Shaping an antibody Fv against a DUF2141 protein

The surface this antibody covers is made mostly of beta strands and their neighboring loops, with several basic side chains, some acidic ones and exposed hydrophobic patches. It belongs to a DUF2141 domain-containing protein from a marine sediment metagenome.

Target sequence: MSRWLLIALVGLLGWVPPAPSVSLRVQPRIAFVPVVWIVSVRVPPHPENRYLVIGYRMDGEDGWTTVSSMTLDGENERESPLGPRGREIRQTRPGSYTMLAQVKNGLGAVTAQDKARLRVLKWGG

Starting Fv: VH: QVQLVQSGAEVKKPGASVKVSCETSGYTFTDYAISWVRQAPGHGLEWMGWINPFSGNTNYAQKLQGRVTMTTDTSTSTAYMELRSLRSDDTAVYYCARDTDYDPDEYYWGQGTLVTVSS VL: DIQMTQSPSSVSASVGDRVTITCRASQGINHNLAWFQHKPGKAPKLLIYAAIILASGVPSRFSGSGSGTDFTLTISSLQPEDFATYYCQQQYSQTYTFGQGTRLEIK

Predicted starting complex, target first:
């Protein structure tokens, strides 16, 4: 074992990379029907990042609707996986919704997540 | 019953920092964002920022970028707002509030915390 | 940040009067506007959200209208407990902003 390998290990132990993270943004968060949600996500590159799953559900319902499900290439992945403008989702059903974004590692464990609460209002009500 | 209870009044000198706490109860803490709002004497309400306790993500008013830090402790259901490099014009009543984005029918507010910055 | 401008800065009115307060946004915000009532020594109180929806427990004499850039709060028949300062707040962007406030005083 060379001495410069020991120096490299000490340097790495003295500096710890940030934890995995994800930031979910949806606009508008409150709107009258029909709404077009602009969904964007920021995922800082991290060596453990392998999957990104984004879905939404009306509160009180069982099933999730998938916005995106994709693989991530760790530190090589771009920070805005849905692109700089995000993804449009049209919604015509009034109700309260939860949108959830999850980043997973290679074992499928959730290592970061974010959620947004959304309200879709009906006219005349 | 939803409650937001803030820490007590503080007196600080210019250049110091202050950290105001907002202890919540009566709801699932990680389901709602916490906003911070202040009012200086003789002035209107100023939105400072918010934090999402679910993720720890924050958004700050542009005027306060670099001087404010908002954090949470989910084990105690408590939000914190720290304002650094205090100036006399930071004298204000500081409020925490549960954000209306999810439950727009009711806004829940803390009782307010007076922070006085004087030499 | 989106700028919110309220008009008038203050209003003197009598009990029973109809009072109208306006709020203008520096850009379109659709219906993403709330109205708050604030009395000295108390926390602010939500009156209206989504520009037009009356918050739970708020008297029906309060109403909101408008969309885009121009919004109005109306109190149809002023009551003694309505003397306060009123604020609009845009909730369109990730960084909310209040208007400067309109103080409603007894004449």
């Amino acid at each position: 074992m060379s001495r410069w390998l020991l120096i490299a290990l000490v340097g790495l132990l003295g500096w710890v990379p940030p934890a995995p993270s994800v930031s979910l943004r949806v606009q508008p968060r409150i709107a009258f029907v029909p709404v077009v949600w602009i969904v964007s996500v920021r995922v800082p590159p991290h060596p453990e990042n392998r999957y990104l799953v984004i879905g939404y559900r009306m509160d009180g319902e069982d099933g999730w609707t998938t916005v995106s499900s994709m693989t991530l290439d760790g530190e090589n992945e771009r920070e805005s996986p849905l692109g700089p403008r995000g993804r449009e989702i049209r919604q015509t059903r009034p109700g309260s919704y939860t949108m959830l974004a999850q980043v997973k590692n290679g074992l499928g464990a959730v290592t970061a997540q974010d959620k947004a609460r959304l309200r879709v209002l009906k006219w005349g009500g | 019953q939803v409650q937001l209870v803030q820490s007590g009044a503080e007196v600080k000198k210019p250049g110091a920092s202050v950290k105001v706490s907002c202890e919540t109860s009566g709801y699932t803490f990680t389901d709602y964002a916490i906003s911070w709002v202040r009012q200086a004497p003789g002035h209107g309400l100023e939105w400072m920022g918010w934090i999402n306790p679910f993720s720890g993500n924050t958004n700050y008013a542009q005027k306060l970028q670099g001087r404010v830090t908002m954090t949470t402790d989910t084990s105690t259901s408590t939000a914190y707002m720290e304002l650094r490099s205090l100036r006399s014009d930071d004298t204000a009543v500081y409020y925490c509030a549960r954000d209306t984005d999810y439950d727009p029918d009711e806004y829940y507010w803390g009782q307010g915390t007076l922070v006085t910055v004087s030499s | 940040d989106i700028q919110m401008t309220q008009s008038p800065s203050s209003v003197s009115a009598s009990v029973g009067d109809r009072v109208t307060i306006t709020c203008r946004a520096s850009q379109g915000i659709n219906h993403n506007l709330a109205w708050f009532q604030h009395k000295p020594g108390k926390a602010p109180k939500l009156l209206i959200y989504a520009a037009i929806i009356l918050a739970s427990g708020v008297p029906s004499r309060f109403s909101g209208s408008g969309s885009g850039t121009d919004f109005t709060l109306t109190i149809s028949s002023l009551q003694p407990e309505d003397f306060a300062t009123y604020y609009c707040q845009q909730q369109y962007s990730q960084t909310y902003t209040f208007g400067q406030g309109t103080r409603l005083e007894i004449k």

Binder residues are marked VH or VL and numbered sequentially along each chain, without an antibody numbering scheme. At the start, the VH loops cover the target from Gln113 to Arg117 and reach Arg29, while the VL loops lie along the stretch from Arg25 to Phe32. All structures and effects on binding described here come from computation, and none has been measured. Each trial builds on the best design so far and is compared with it.

What happens with VL N32K, which puts a lysine where a CDR-L1 asparagine grazes target Pro28 and Ile30? The variant is a far poorer predicted binder. It cannot be placed on the target with confidence, so its contacts are unknown. A long, positive side chain may fit badly so near target Arg29, and the asparagine stays.

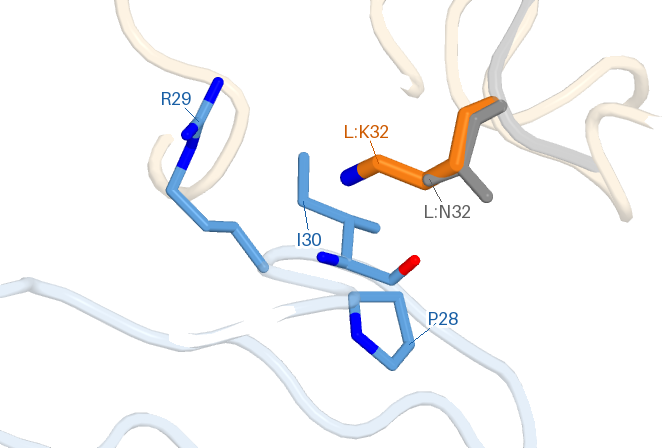
VL N32K is laid onto the earlier design's pose, with the old side chain in gray, the new one in orange, and target Pro28, Arg29 and Ile30 in blue. Each close-up shows one of several predicted models, with close polar atoms joined by dashes; the discussion ignores those that don't recur across predictions.

VH Ser55, in CDR-H2, rests against target Asp114 and hydrogen bonds to it, so how does VH S55E fare? It comes out far behind in the prediction and is dropped. No reliable pose emerges, but glutamate is longer than serine, lacks its hydroxyl and shares the aspartate's charge, any of which could hurt.

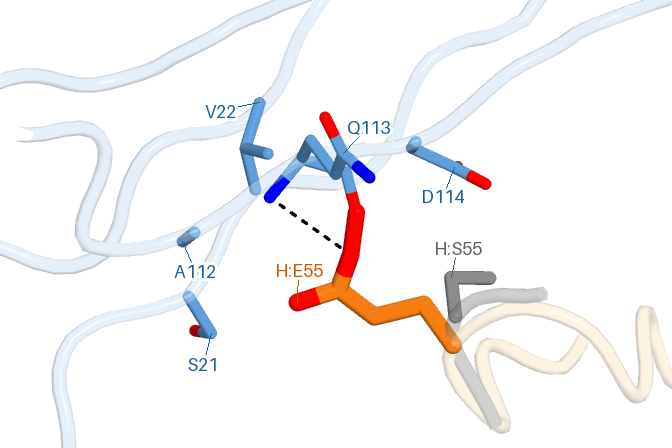
VH S55E is shown with target Ser21, Val22, Ala112, Gln113 and Asp114.

What about VL I53V + Q91E, where the CDR-L2 isoleucine lies against target Phe32 and Leu121 and the CDR-L3 glutamine just reaches target Arg29? This pair gives a better predicted binder and becomes the best design so far. The valine keeps Phe32 but gives up Leu121, the glutamate still only brushes Arg29, and VH Asn57 gains a hydrogen bond to target Ser23. A negative charge near arginine might help, but no salt bridge appears, and neither mutation can be credited alone.

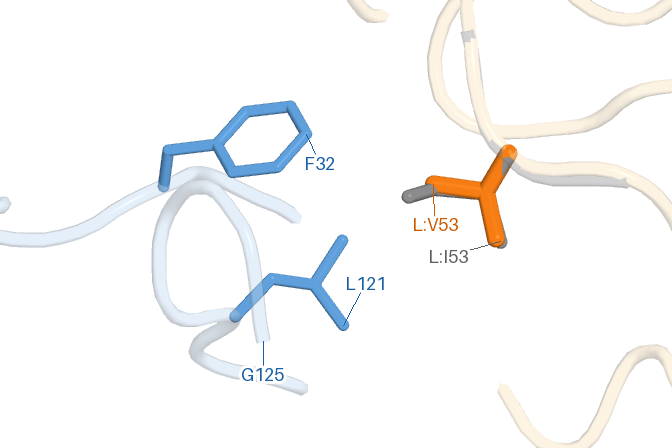
VL I53V is shown with target Phe32, Leu121 and Gly125.

In CDR-H1, VH Asp31 forms a salt bridge with target Lys115. What does VH D31Y do? The design falls far behind in the prediction, so the aspartate remains. The tyrosine leans on target Arg117, but the salt bridge is gone, as is the packing of VL Tyr49 on target Ile30 and VL Tyr92 on target Gln27. An aromatic contact seems a poor substitute for charge pairing on this basic strand.

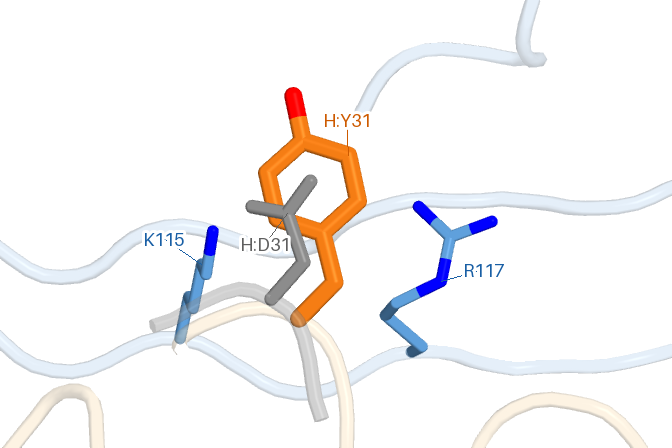
VH D31Y is shown with target Lys115 and Arg117.

How does the design respond to VL Y49I, at a framework tyrosine that sits against target Ile30? The result is a poorer predicted binder and is set aside. Isoleucine loses the Ile30 contact and only skims target Arg119, probably because its short, branched side chain lacks the ring's reach.

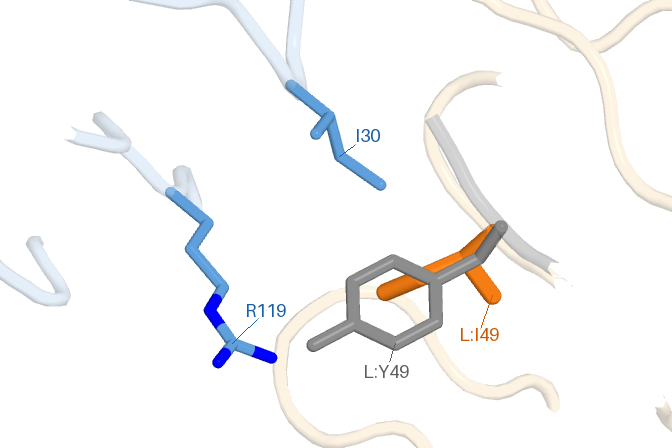
VL Y49I is shown with target Ile30 and Arg119.

VH Pro104, in CDR-H3, makes only a glancing contact with target Arg119. What follows from VH P104R? The two designs come out about level in the prediction, and the proline is retained. The arginine finds no lasting partner on the target, which suggests that this side chain contributes little to the interface.

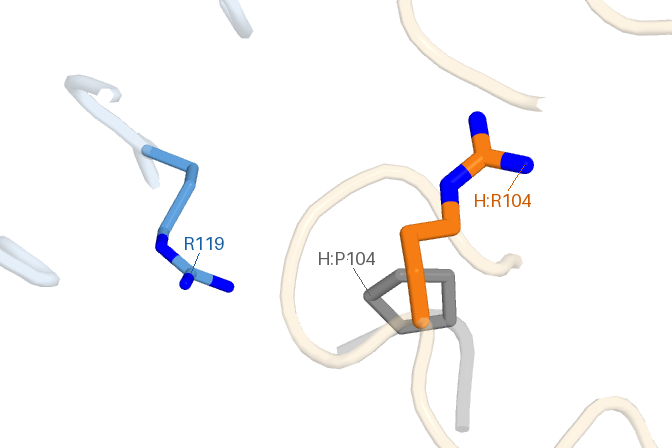
VH P104R is shown with target Arg119.

The CDR-H2 ring of VH Phe54 nestles against target Leu100, Gln113, Asp114 and Lys115. What comes of adding a hydroxyl with VH F54Y? This makes a much poorer predicted binder, which is discarded. The tyrosine hydrogen bonds to Gln113 but no longer touches Leu100. Elsewhere, VL Ile52 picks up target Trp123 and VL Tyr49 loses target Ile30. Accommodating the hydroxyl may draw the ring away from a hydrophobic contact worth more than the new bond.

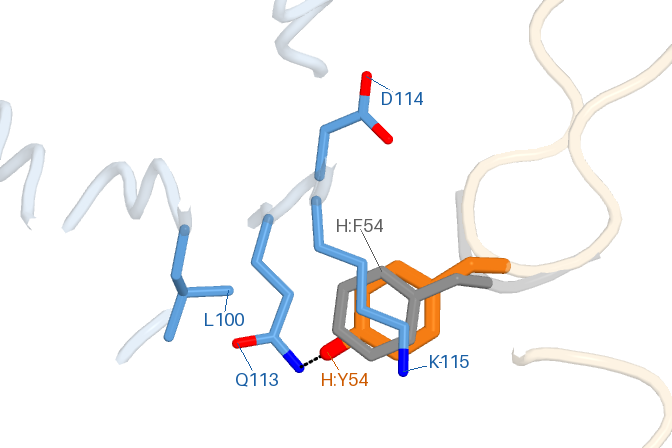
VH F54Y is shown with target Leu100, Gln113, Asp114 and Lys115.

What if that same phenylalanine changes along with a CDR-L3 glutamine that rests on target Arg25, in VH F54N + VL Q94W? The pair lands far behind in the prediction, and neither is kept. The asparagine hydrogen bonds to target Asp114 and the Gln113 backbone but loses the ring's packing. The tryptophan spreads over target Arg25, Val26, Gln27 and Ser40, while VH Asn57 loses its bond to the target Val22 backbone and VL Tyr92 its packing on Gln27. Removing the phenyl ring is a plausible cause, though the trial cannot separate the mutations.

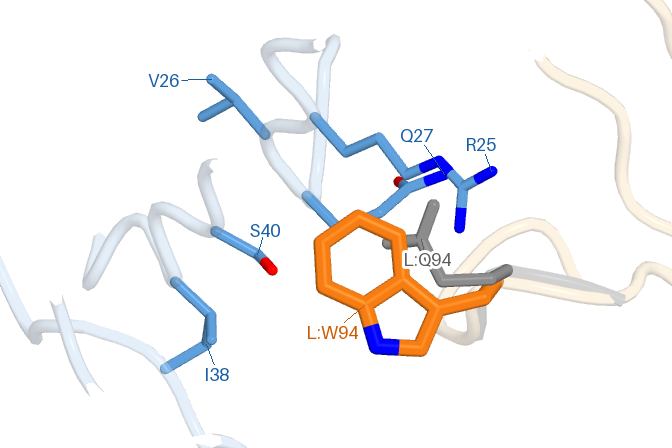
VL Q94W is shown with target Arg25, Val26, Gln27, Ile38 and Ser40, with the old binder laid onto the new pose.

VL His31, in CDR-L1, touches the rings of target Phe32 and Trp123, so where does VL H31I leave the design? It is a far poorer predicted binder, and the histidine stays. Isoleucine contacts target Ala31 and Phe32 but misses Trp123. VL Ala50 also comes off Phe32, although VH Tyr102 gains a hydrogen bond to target Arg117. A flat ring probably suits this aromatic patch better than a branched chain.

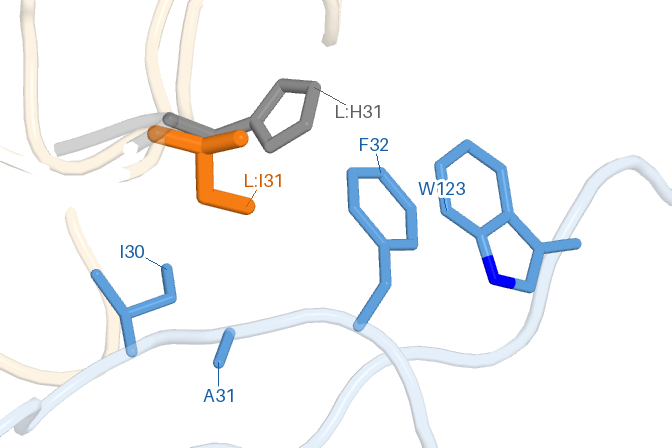
VL H31I is shown with target Ile30, Ala31, Phe32 and Trp123.

What does VH S55R do, placing a positive charge where the serine hydrogen bonds to target Asp114? It comes out far behind in the prediction and is not carried forward. There is no trustworthy pose to inspect. Since long side chains of either charge fare badly here, size or the loss of the serine's hydrogen bond is a likelier explanation than charge alone.

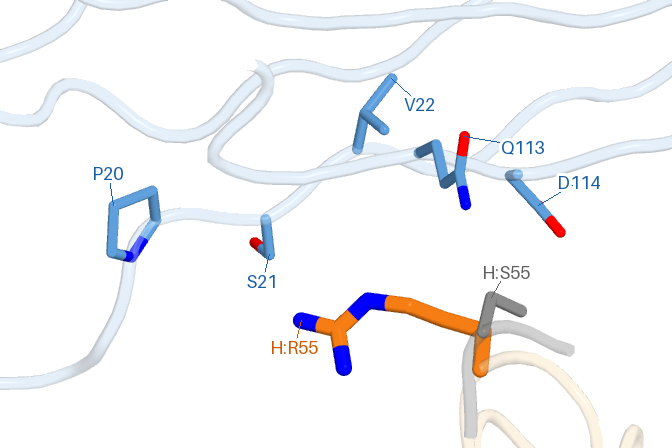
VH S55R is shown with target Pro20, Ser21, Val22, Gln113 and Asp114.

How does VH F54Y + D103E turn out, changing both the ring beside target Leu100 and a CDR-H3 aspartate at the edge of target Arg119? The combination is a much poorer predicted binder and is dropped. The longer glutamate forms a salt bridge with Arg119, but the tyrosine again trades Leu100 for a hydrogen bond to target Gln113, and VH Asn57 loses its bond to target Ser23. F54Y alone was costly enough to explain this, so the value of D103E remains open.

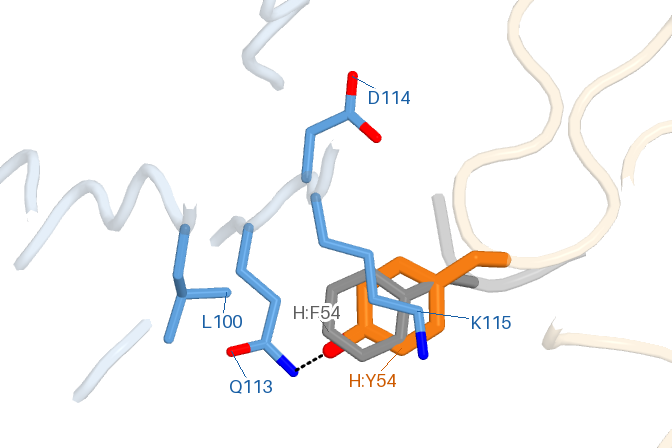
VH F54Y, from the paired mutations, is shown with target Leu100, Gln113, Asp114 and Lys115.

VH Tyr32, in CDR-H1, lightly touches target Arg117. What happens when VH Y32F removes its hydroxyl? The variant comes out ahead in the prediction and is now the best design so far. The phenylalanine settles against Arg117, VH Asp103 gains a hydrogen bond to target Ser96, and VL Ile52 meets target Trp123, while VL Tyr49 leaves target Ile30. Without the hydroxyl, the ring may sit closer to the arginine and let nearby loops adjust.

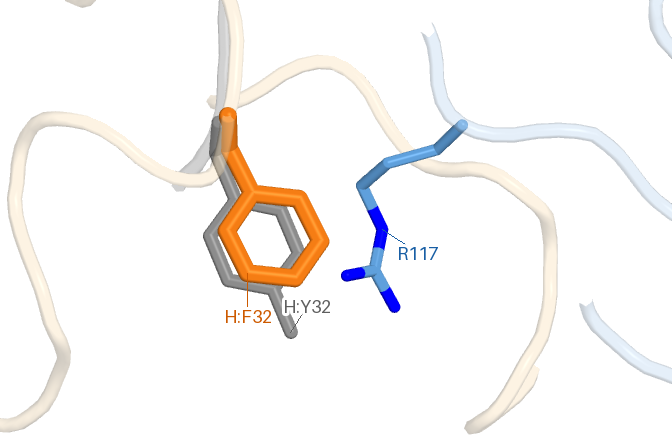
VH Y32F is shown with target Arg117.

In CDR-H3, VH Tyr102 now lies on target Ile30 and makes a backbone hydrogen bond to target Arg119. What is the effect of a larger ring, VH Y102W? A far poorer predicted binder results, so the tyrosine stays. Tryptophan keeps the backbone bond but shifts from Ile30 onto target Arg117 and Arg119. Although VL Tyr49 regains Ile30, VH Asp101 loses its packing and salt bridge with Arg117, and VH Asp103 its bond to target Ser96. The bulkier ring appears to displace its neighbors' interactions.

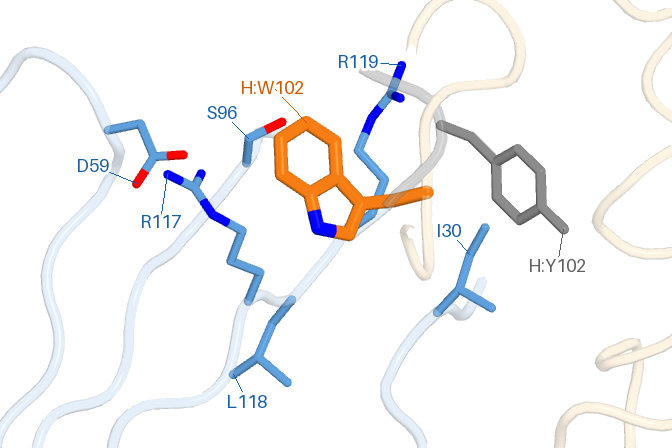
VH Y102W is shown with target Ile30, Asp59, Ser96, Arg117, Leu118 and Arg119.

What about VL S93Y, at a CDR-L3 serine that just brushes target Gln27? It yields a better predicted binder and is kept. The tyrosine itself still hardly touches Gln27, while VL Tyr92 gains packing on target Pro28 and VH Asn59 loses a hydrogen bond to target Arg25. The effect may act through loop shape, but the contacts do not clearly explain it.

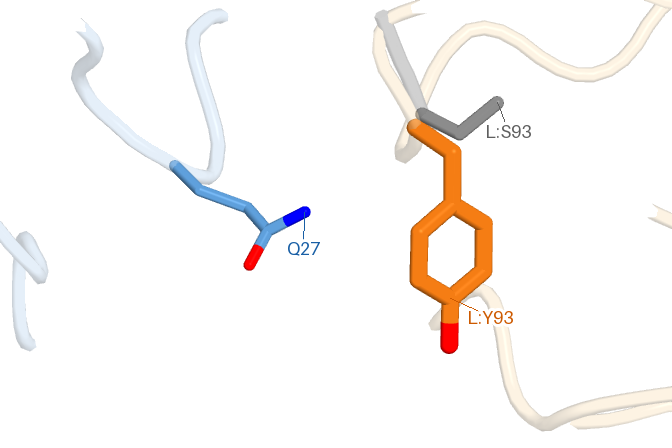
VL S93Y is shown with target Gln27.

The best design overall carries VH Y32F and VL I53V + Q91E + S93Y. It is a far better predicted binder than the starting Fv, and its interface is modelled with confidence.

Final Fv: VH: QVQLVQSGAEVKKPGASVKVSCETSGYTFTDFAISWVRQAPGHGLEWMGWINPFSGNTNYAQKLQGRVTMTTDTSTSTAYMELRSLRSDDTAVYYCARDTDYDPDEYYWGQGTLVTVSS VL: DIQMTQSPSSVSASVGDRVTITCRASQGINHNLAWFQHKPGKAPKLLIYAAIVLASGVPSRFSGSGSGTDFTLTISSLQPEDFATYYCQQEYYQTYTFGQGTRLEIK

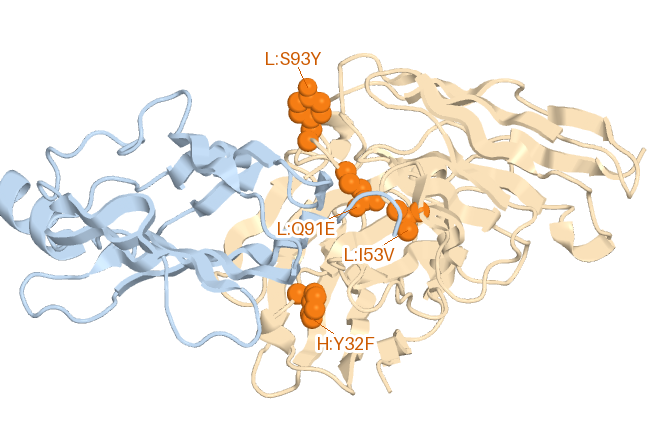
The whole final complex is shown with the target in pale blue, the binder in pale orange and the side chains that differ from the start as orange spheres.

Along the target strand from Gln113 to Arg119, the predictions favor acidic side chains facing the basic ones, with VH Asp31 at Lys115 and VH Asp101 at Arg117. They prefer phenylalanine to tyrosine at VH 54, beside target Leu100, and at VH 32, against Arg117. Around target Asp114 they favor the small hydrogen bond donor VH Ser55, flanked by VH Asn52 and Asn57.

On the target stretch from Arg25 to Phe32, the predictions favor keeping VH Tyr102 and VL Asn32 at Ile30, the ring of VL Tyr49 nearby, and flat VL His31 against Phe32 and Trp123. The modelled gains come from changes at lightly engaged positions, including tyrosine at VL 93, and from the VL Val53 and Glu91 pair. The changes to avoid are long, charged side chains at VH 55, lysine at VL 32, extra bulk at VH 102, and giving up the packing of VH Phe54 or the salt bridge of VH Asp31 for a new contact.